# Editing a minibinder against a putative pre-16S rRNA nuclease

The target was a putative pre-16S rRNA nuclease from Rhizobium leguminosarum bv. trifolii.

Target sequence: MTVLTIEEMAETLAPRQAIAGLDLGTKTIGLSMSDLGRRFATPRPVIRRVKFTIDAQALMDFATAEKVAGFVIGLPMNMDGSAGPRVQATRAFVRNMEQKTALPFVYWDERLSTVAAERTLLEMDVSRAKRAERIDSAAASFILQGALDRLSLLARSDGDEFS

Starting binder, 74 residues forming two helices joined by a loop: QKLSAAERKRREELKEELEYLKRVKKEATEQLGELLKEKKAGDPSVSILEIRFQITKLPRIKKEYAIAAAKLNQ

The predicted pose of the binder on its target:
């Protein structure tokens, strides 16, 4: 079982381990990477999707090269809280990845950030392929940064009551 | 004075973190500057989402710096 809550992932991570953010699209996987202190997300070049086995290998190659200790993947819930086909596709992707890696996954509800609204507005414009990839990597960075902010709060709350 | 070896190491690690945060601030400022320059030049590949992401990074860095600085003063 590799799907964790963010609280569970916080308990498994050692100091100076970095995690990656994923934005699963139909044509690309947006990527981002944390620093070793898990404070800041930075966008990374997307994976261009072909089919699951090729996509999974590219993701695992990335994870090996960057020494990724776990993944945060956006869960694109509708604003009313319903789960649409994109959520179903995201859960299927993670289930298939469980066959390829023991690295943990955390779902991150995209409604917890502004990325869903901004992506919708920008996707309605006619755009160059380079702009679309930059949007996907920026979205992955917002997703990861939201999780990193939560991890920071969890670490800090242990000390707040004893000042 | 009477700082233990562990406390001396902790303080050194906090000082290194403060220097790291200065570098992260510099990099974020430079990246935001490049995006704004590209947008002013009319580059249609510039995403407002990228600009917003970099803008939100600066107050995060300030907050992390304040936390580390406070820990160093304990």

The site spanned two neighbouring regions of the target. One comprised loop and strand residues from Asp35 to Arg44, including an exposed Phe40. The other, largely helical, ran from Glu118 to Asp149, with charged groups surrounding the nonpolar Leu121, Leu122 and Phe142. All structures and binding effects described here were computed, not measured. Each variant was made from the current lead, initially the starting binder, and compared with it.

## 1. Tyr20Asp and Ile67Arg

Tyr20, in the binder's first helix, lay against target Asp35 and Phe40 and hydrogen-bonded to Asp35. Ile67, in the second helix, grazed target Arg156. By the model's reckoning, the variant was a far stronger binder, and it became the current lead.

The binder shifted position. Asp20 hydrogen-bonded to the backbone of target Leu36, despite the like charge of nearby Asp35, and binder Glu16 gained a salt bridge to target Arg16. Arg67 made no lasting contact. The smaller side chain at 20 may have allowed better seating, although neither edit was tested alone.

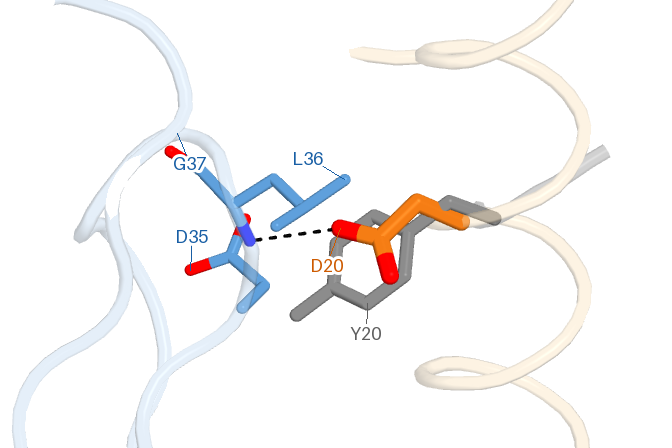
Tyr20Asp near target Asp35, Leu36 and Gly37, with the old binder laid onto the new pose (old side chain gray, new orange, target residues blue). Throughout, dashed lines are the polar contacts of just the one model drawn; a bond that most other predictions lack is treated as absent in the text.

## 2. Asp20His, Val46Tyr, Ser47Tyr and Ile48Asn

Asp20 bonded to the target's Leu36 backbone. Around the binder's loop, Ser47 hydrogen-bonded to target Asp125, which Val46 and Ile48 only brushed. These edits rendered the binder far less potent in the prediction and were discarded.

The pose moved, with His20 bonding to target Asp35, the tyrosines resting on target Arg131 and Arg134, and Asn48 making no lasting contact. These new interactions apparently could not replace the hydrogen bonds of Asp20 and Ser47.

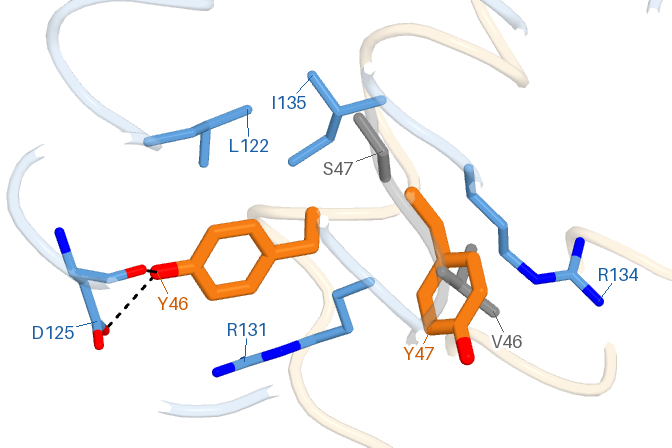
Val46Tyr and Ser47Tyr near target Asp125, Arg131 and Arg134, with the old binder laid onto the new pose.

## 3. Gln31His, Leu49Val, Glu64Val and Ala68Val

Gln31, in the first helix, touched target Pro43. In the second helix, Leu49 met target Glu118, Leu121 and Leu122, Glu64 lay against target Phe40 and paired with Arg39, and Ala68 was free. Following these edits, the binder was expected to bind more tightly, and it became the current lead.

Val49 contacted target Glu118, Leu121 and Phe142, while Val64 still lay against Arg39 and Phe40. His31 and Val68 made only glancing contacts. Nonpolar packing at 49 and 64 may have outweighed the lost salt bridge.

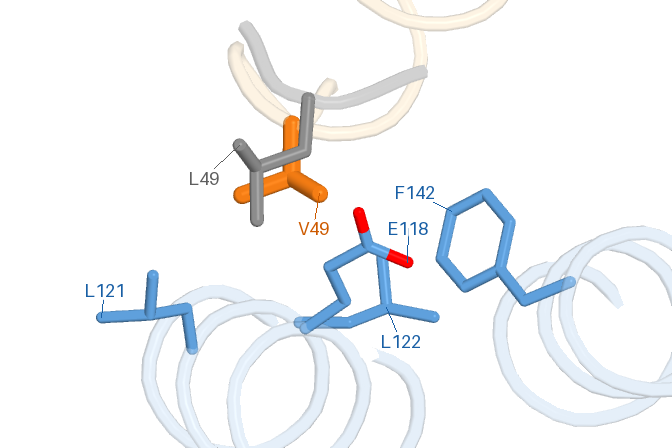
Leu49Val beside target Glu118, Leu121, Leu122 and Phe142.

## 4. Asp20Tyr, Val49Pro, Val64Arg and Ala69Leu

Asp20 adjoined target Asp35 and Leu36, Val49 occupied the Leu121 and Phe142 patch, and Val64 covered Arg39 and Phe40. Ala69 had no partner. With these edits, the modelled binder held the target far less firmly, and the lead was kept.

No reliable complex emerged. Proline could have distorted the second helix, and Arg64 would have brought positive charge beside target Arg39.

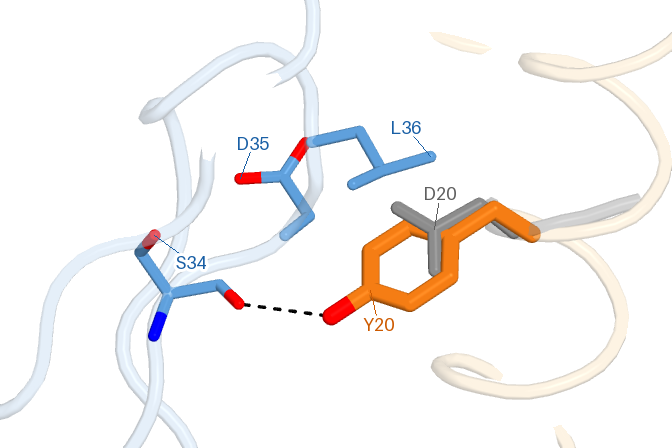
Asp20Tyr near target Ser34, Asp35 and Leu36.

## 5. Glu17Ala, Pro44Glu, Phe53Gly and Arg60Glu

Glu17, in the first helix, paired with target Arg39, and Pro44, in the loop, grazed target Asp125. In the second helix, Phe53 rested on target Ser141, Phe142 and Gln145, while Arg60 lay on Phe40 and paired with Asp149. The sequence containing these edits was predicted to bind far more loosely and was dropped.

Its placement was too uncertain to assign contacts. Removal of an aromatic ring, loss of salt bridges and a new negative charge facing target Asp149 were all plausible causes.

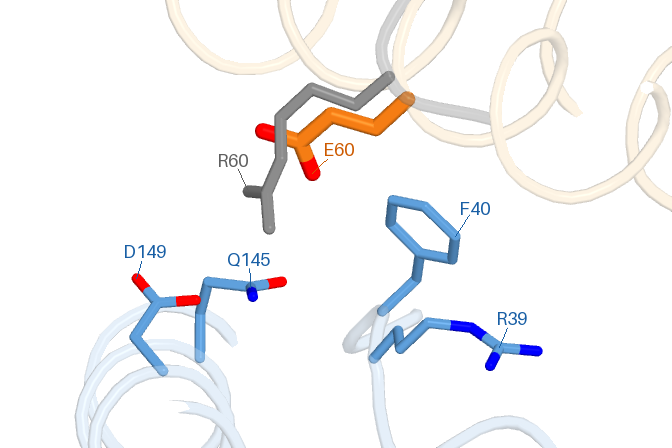
Arg60Glu near target Phe40, Gln145 and Asp149, with the variant laid onto the earlier pose.

## 6. Ser45Ala, Val46Asn, Arg60Leu and Val64Phe

In the loop, Ser45 hydrogen-bonded to target Arg134, which Val46 brushed. Arg60 and Val64 both touched target Phe40, with Arg60 also reaching Asp149. The variant engaged the target less strongly in the model and was not kept.

Ala45 bonded to target Arg134 through its backbone, and Asn46 remained peripheral. Leu60 retained target Phe40 but could not pair with Asp149, and Phe64 touched only Arg39. Either loss might explain the decline.

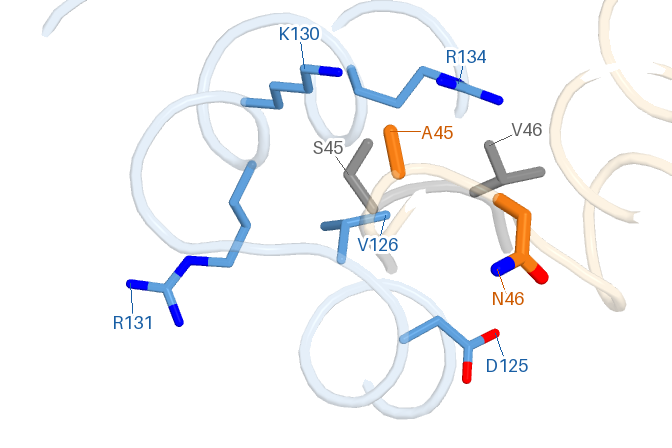
Ser45Ala and Val46Asn near target Asp125, Lys130 and Arg134.

## 7. Val46Gly and Lys57Met

Val46 only skimmed target Arg134. Lys57, in the second helix, lay along target Phe40 and hydrogen-bonded to the Ala41 backbone. By the model's reckoning, the variant was about as good a binder as the current lead, which stayed.

Gly46 grazed target Asp125, Met57 turned to Gln145, and binder Glu50 gained a salt bridge to target Arg134. The lysine's hydrogen bond seemed dispensable, or was offset by these gains.

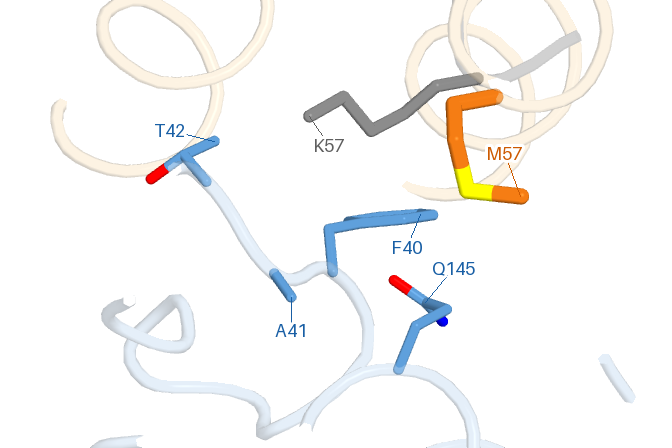
Lys57Met near target Phe40, Ala41, Thr42 and Gln145.

## 8. Glu13Leu, Glu27Pro, Val49Thr and Phe53His

In the first helix, Glu13 paired with target Arg16, and Glu27 touched Thr42 and paired with Arg44. Val49 and Phe53 shared target Phe142. These edits rendered the binder much less potent by prediction and were rejected.

Both salt bridges vanished, Thr49 lost target Phe142, and His53 retained only that residue. Binder contacts with target Phe40 and Asp149 also thinned. A helix-disrupting proline and more polar groups on a nonpolar patch probably compounded each other.

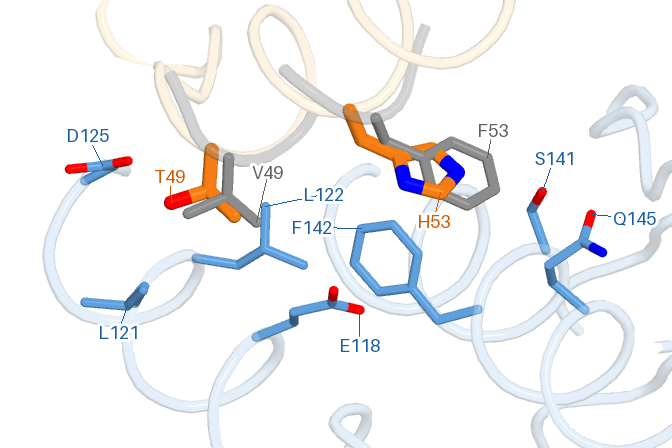
Val49Thr and Phe53His near target Leu121, Leu122, Phe142 and Gln145.

## 9. Ser4Thr and Lys40Ala

Neither Ser4, near the binder's amino terminus, nor Lys40, late in its first helix, had a steady target partner. Following these edits, the binder was expected to bind about as tightly as before, and the lead was unchanged.

The new residues also stayed off the interface, which probably explained the tolerance.

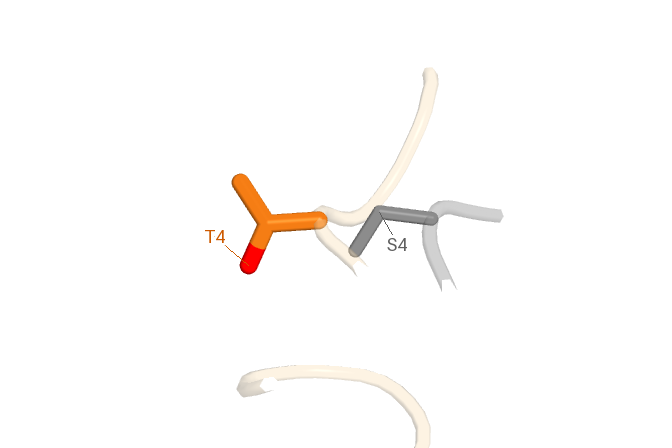
Ser4Thr, with no target residue close enough to be drawn.

## 10. Val49Leu and Phe53Trp

Val49 touched target Glu118, Leu121 and Phe142, and Phe53 sat one helical turn away on Ser141, Phe142 and Gln145. With both enlarged, the modelled binder held the target less firmly and was set aside.

Trp53 kept target Phe142 and Gln145, but Leu49 lost steady contact altogether. Since leucine had reached the target in earlier designs, the bulkier tryptophan may have held it away.

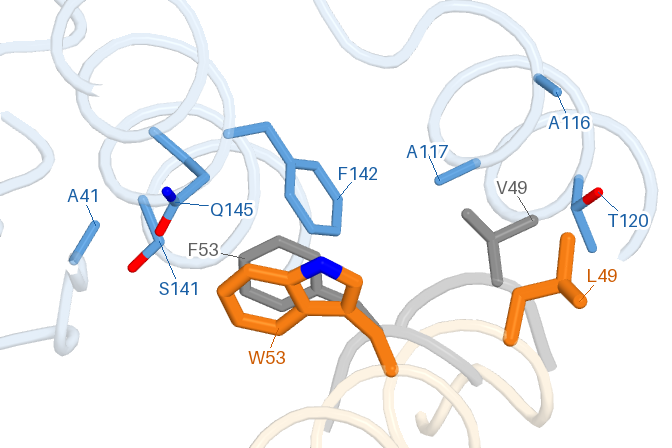
Phe53Trp and Val49Leu near target Ser141, Phe142 and Gln145.

## 11. Glu17Val, Asp20Glu, Val24Leu and Phe53Leu

Along the first helix, Glu17 paired with target Arg39, Asp20 bonded to the Leu36 backbone, and Val24 nestled against Asp35 and Phe40. Phe53 met target Phe142. The sequence containing these edits bound far more loosely in the prediction and was discarded.

The model could not place it reliably. Longer side chains at 20 and 24 may have crowded target Asp35, though losing Glu17 or the Phe53 ring could equally have mattered.

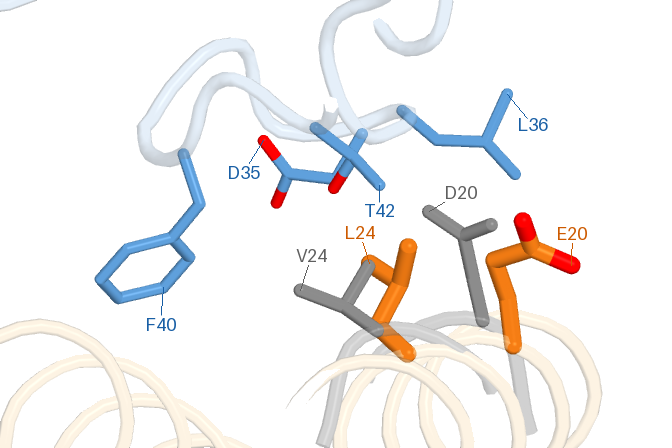
Asp20Glu and Val24Leu near target Asp35, Leu36 and Phe40, with the variant laid onto the earlier pose.

## 12. Glu13Thr, Glu17Asn, Pro44Gly and Val64Thr

Glu13 and Glu17 paired with target Arg16 and Arg39, respectively. Pro44 brushed target Asp125, and Val64 covered Arg39 and Phe40. The variant was computed to engage the target less strongly, so the lead stood.

Thr13 made no lasting contact, and Thr64 kept only target Phe40. Asn17 hydrogen-bonded to target Arg16, and Gly44 to the Ser127 backbone. These neutral bonds seemingly did not make up for the lost charge pairs.

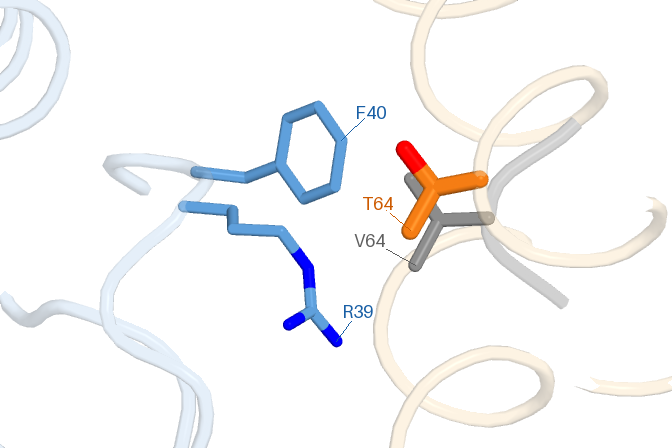
Val64Thr beside target Arg39 and Phe40.

## 13. Glu17Asp, Asp20Tyr, Val49Leu and Ile61Val

Glu17 reached target Arg39, Asp20 met Asp35 and Leu36, and Val49 touched Leu121 and Phe142. Ile61, in the second helix, lay on target Phe40. By the model's reckoning, this was a far weaker binder, and it was dropped.

No dependable pose was obtained. Tyr20 and Leu49 had coexisted in the starting design, so shortening the side chains that faced target Arg39 and Phe40 may have contributed.

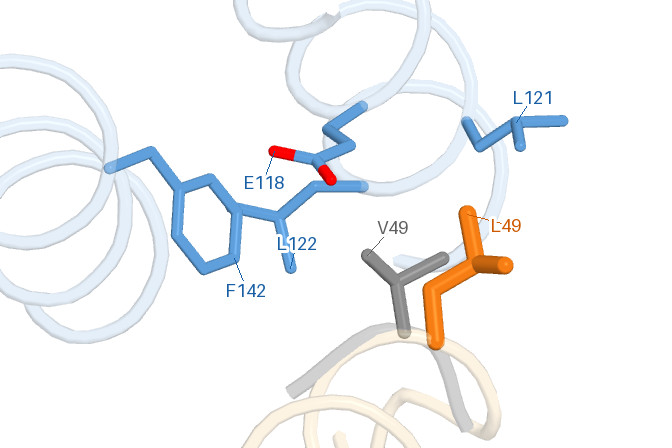
Val49Leu near target Glu118, Leu121, Leu122 and Phe142, with the variant laid onto the earlier pose.

## 14. Glu17Phe, Pro44Leu, Val46Ile and Arg60Tyr

Glu17 and Arg60 formed salt bridges to target Arg39 and Asp149, whereas Pro44 and Val46 touched the target only lightly. These edits rendered the binder far less potent in the model and were not retained.

The complex could not be defined with confidence. Neutral rings cannot form salt bridges, which offered a likely but untested explanation.

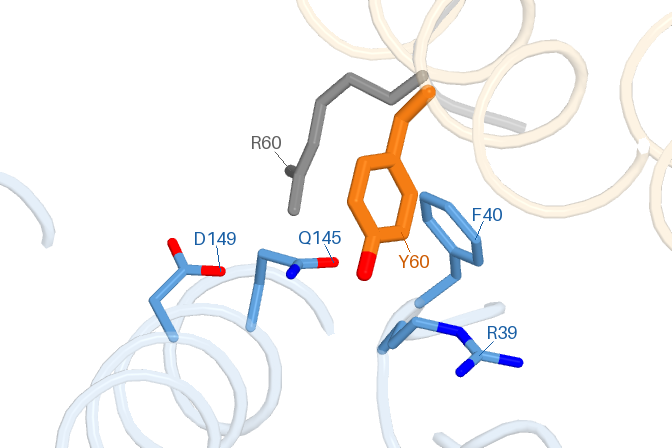
Arg60Tyr near target Phe40, Gln145 and Asp149, with the variant laid onto the earlier pose.

## 15. Glu27Asp, Ser45Thr, Ser47Gln and Phe53Leu

Glu27 paired with target Arg44, Ser45 and Ser47 hydrogen-bonded to target Arg134 and Asp125, and Phe53 spanned Ser141, Phe142 and Gln145. Following these edits, the binder was expected to bind far less tightly, and the lead remained.

Asp27 scarcely reached target Arg44, both serine hydrogen bonds disappeared, and Leu53 touched only Phe142. Binder Arg60 also lost its salt bridge. Side-chain length and shape evidently mattered even where the chemistry was similar.

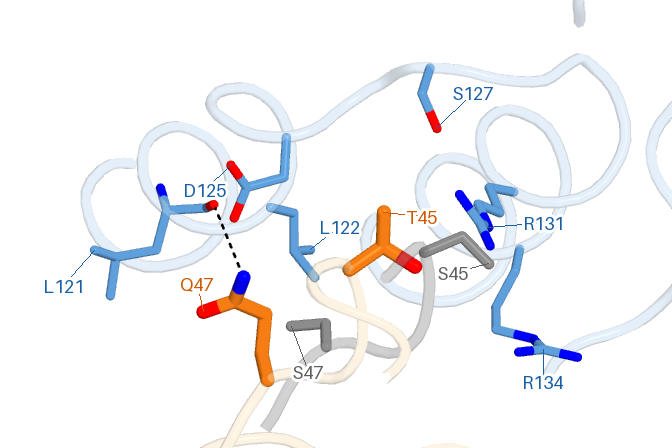
Ser45Thr and Ser47Gln near target Leu122, Asp125, Arg131 and Arg134.

## 16. Glu13Ile, Val46Ile, Val49Phe and Phe53Thr

Glu13 paired with target Arg16, Val46 skimmed Arg134, and Val49 and Phe53 shared the patch around Phe142. With these edits, the binder was predicted to hold the target less firmly and was set aside.

Ile13 touched target Arg16 without a charge pair, and Ile46 stayed marginal. Phe49 contacted only target Phe142, which Thr53 hardly reached. A ring at 49 apparently could not stand in for the one at 53.

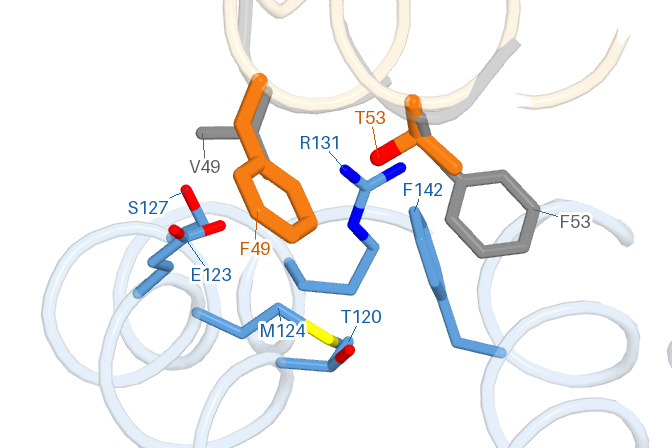
Val49Phe and Phe53Thr near target Thr120, Met124 and Phe142, with the old binder laid onto the new pose.

## 17. Val49Phe, Pro59Gly, Lys63Arg and Val64Leu

Val49 met target Glu118, Leu121 and Phe142, and Val64 lay on Arg39 and Phe40. Pro59 and Lys63, also in the second helix, had no steady partners. The sequence containing these edits bound more tightly in the prediction and became the current lead.

Phe49 kept the valine's contacts, added target Leu122, and hydrogen-bonded through its backbone to Asp125. Leu64 preserved the contacts of Val64, while Gly59 and Arg63 remained free. Target Arg16 exchanged its salt bridge with binder Glu13 for one with Asp20. With Phe53 present, Phe49 may have filled the nonpolar patch more fully, but no edit was isolated.

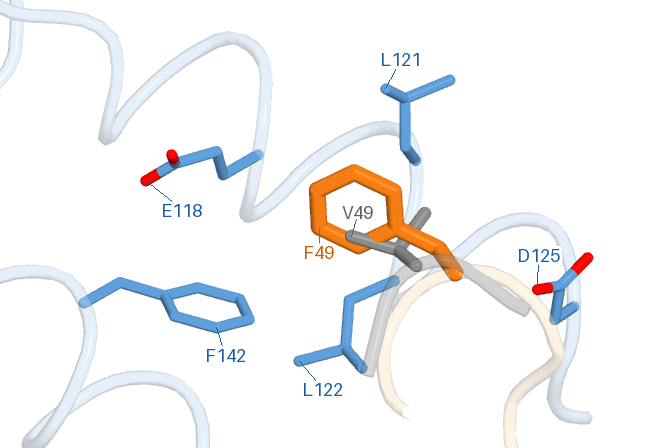
Val49Phe beside target Glu118, Leu121, Leu122, Asp125 and Phe142.

## 18. Glu16Tyr and Leu35Val

In the first helix, Glu16 paired with target Arg16, and Leu35 grazed target Arg134. The variant engaged the target far less strongly in the model and was rejected.

Tyr16 lay against target Arg16 and Leu36, and Val35 still grazed Arg134. Binder Asp20 also lost its salt bridge to target Arg16, as did Asp43 to Arg134. Disruption of the acidic pair around Arg16 seemed the likeliest cause.

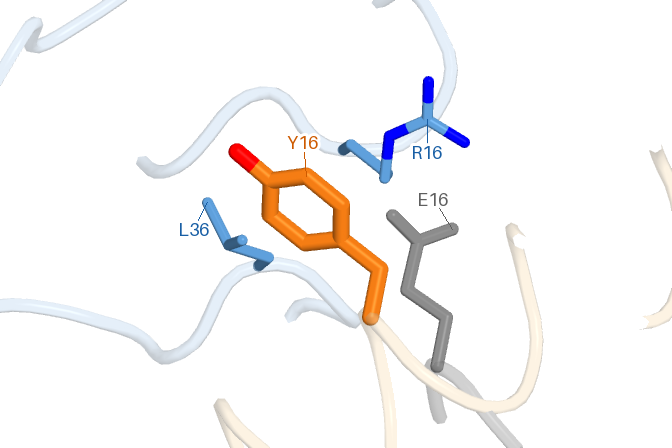
Glu16Tyr beside target Arg16 and Leu36.

## 19. Lys2His, Glu16Ala, Ser47Thr and Arg67Lys

Glu16 paired with target Arg16, and Ser47 hydrogen-bonded to target Asp125. Lys2 and Arg67, near the binder's ends, were free. By the model's reckoning, the variant was a weaker binder, and the lead was kept.

Ala16 only brushed target Arg16, and Thr47 bonded to Glu118 instead of Asp125. Binder Ile48 lost its backbone bond to target Asp125, and Phe49 lost Leu121. His2 and Lys67 stayed free, implicating the missing salt bridge or the rearranged loop contacts.

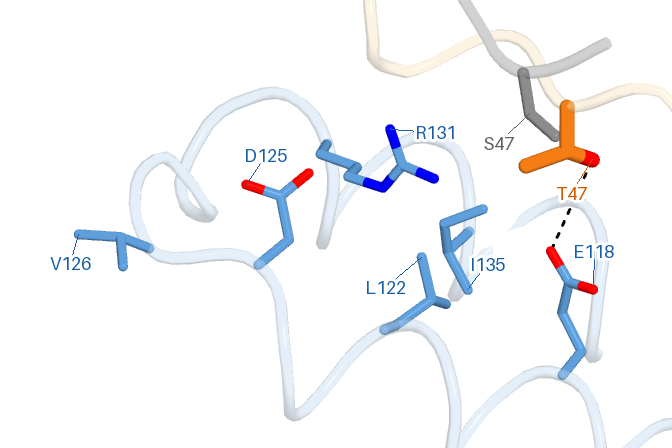
Ser47Thr near target Glu118, Leu122 and Asp125.

## The best design

The best design was variant 17, which built on variants 1 and 3. It differed from the start by Tyr20Asp, Gln31His, Leu49Phe, Pro59Gly, Lys63Arg, Glu64Leu, Ile67Arg and Ala68Val, and was predicted to bind far more strongly, with a confidently modelled interface.

Its sequence: QKLSAAERKRREELKEELEDLKRVKKEATEHLGELLKEKKAGDPSVSIFEIRFQITKLGRIKRLYARVAAKLNQ

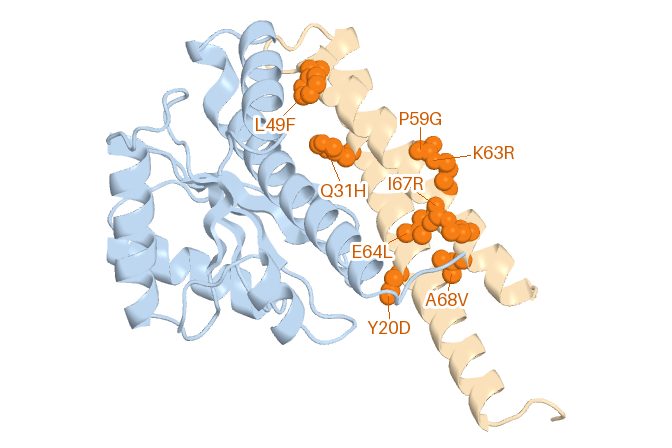
The whole final complex, with the target pale blue, the binder pale orange, and side chains that differ from the start as orange spheres.

## What the target wants from a binder

The predictions favored two nonpolar contact areas bordered by matched charges, although grouped edits left individual contributions uncertain. Binder Phe49 and Phe53 together covered target Leu121, Leu122, Phe142 and Gln145. Every variant replacing Phe53, whether with a smaller or larger residue, scored worse in predicted binding. Target Phe40 was surrounded by binder Val24, Ile61 and Leu64 and the long side chains of Lys57 and Arg60, with valine or leucine preferred at 64.

At the edges, the predictions favored binder Glu16 and Asp20 facing target Arg16, Glu27 facing Arg44, and Arg60 facing Asp149. In the loop, they favored small serines at 45 and 47, hydrogen-bonding to target Arg134 and Asp125, with binder Glu38 and Asp43 also pairing with Arg134. Variants replacing binder Glu17 always fared worse, although it made no notable contact in the best design.

The predictions argued against neutralizing or reversing these charges, enlarging residues 20 or 47, and adding proline at helical interface positions. Binder positions 4, 40, 46 and 57 tolerated the edits of variants 7 and 9 without a predicted gain.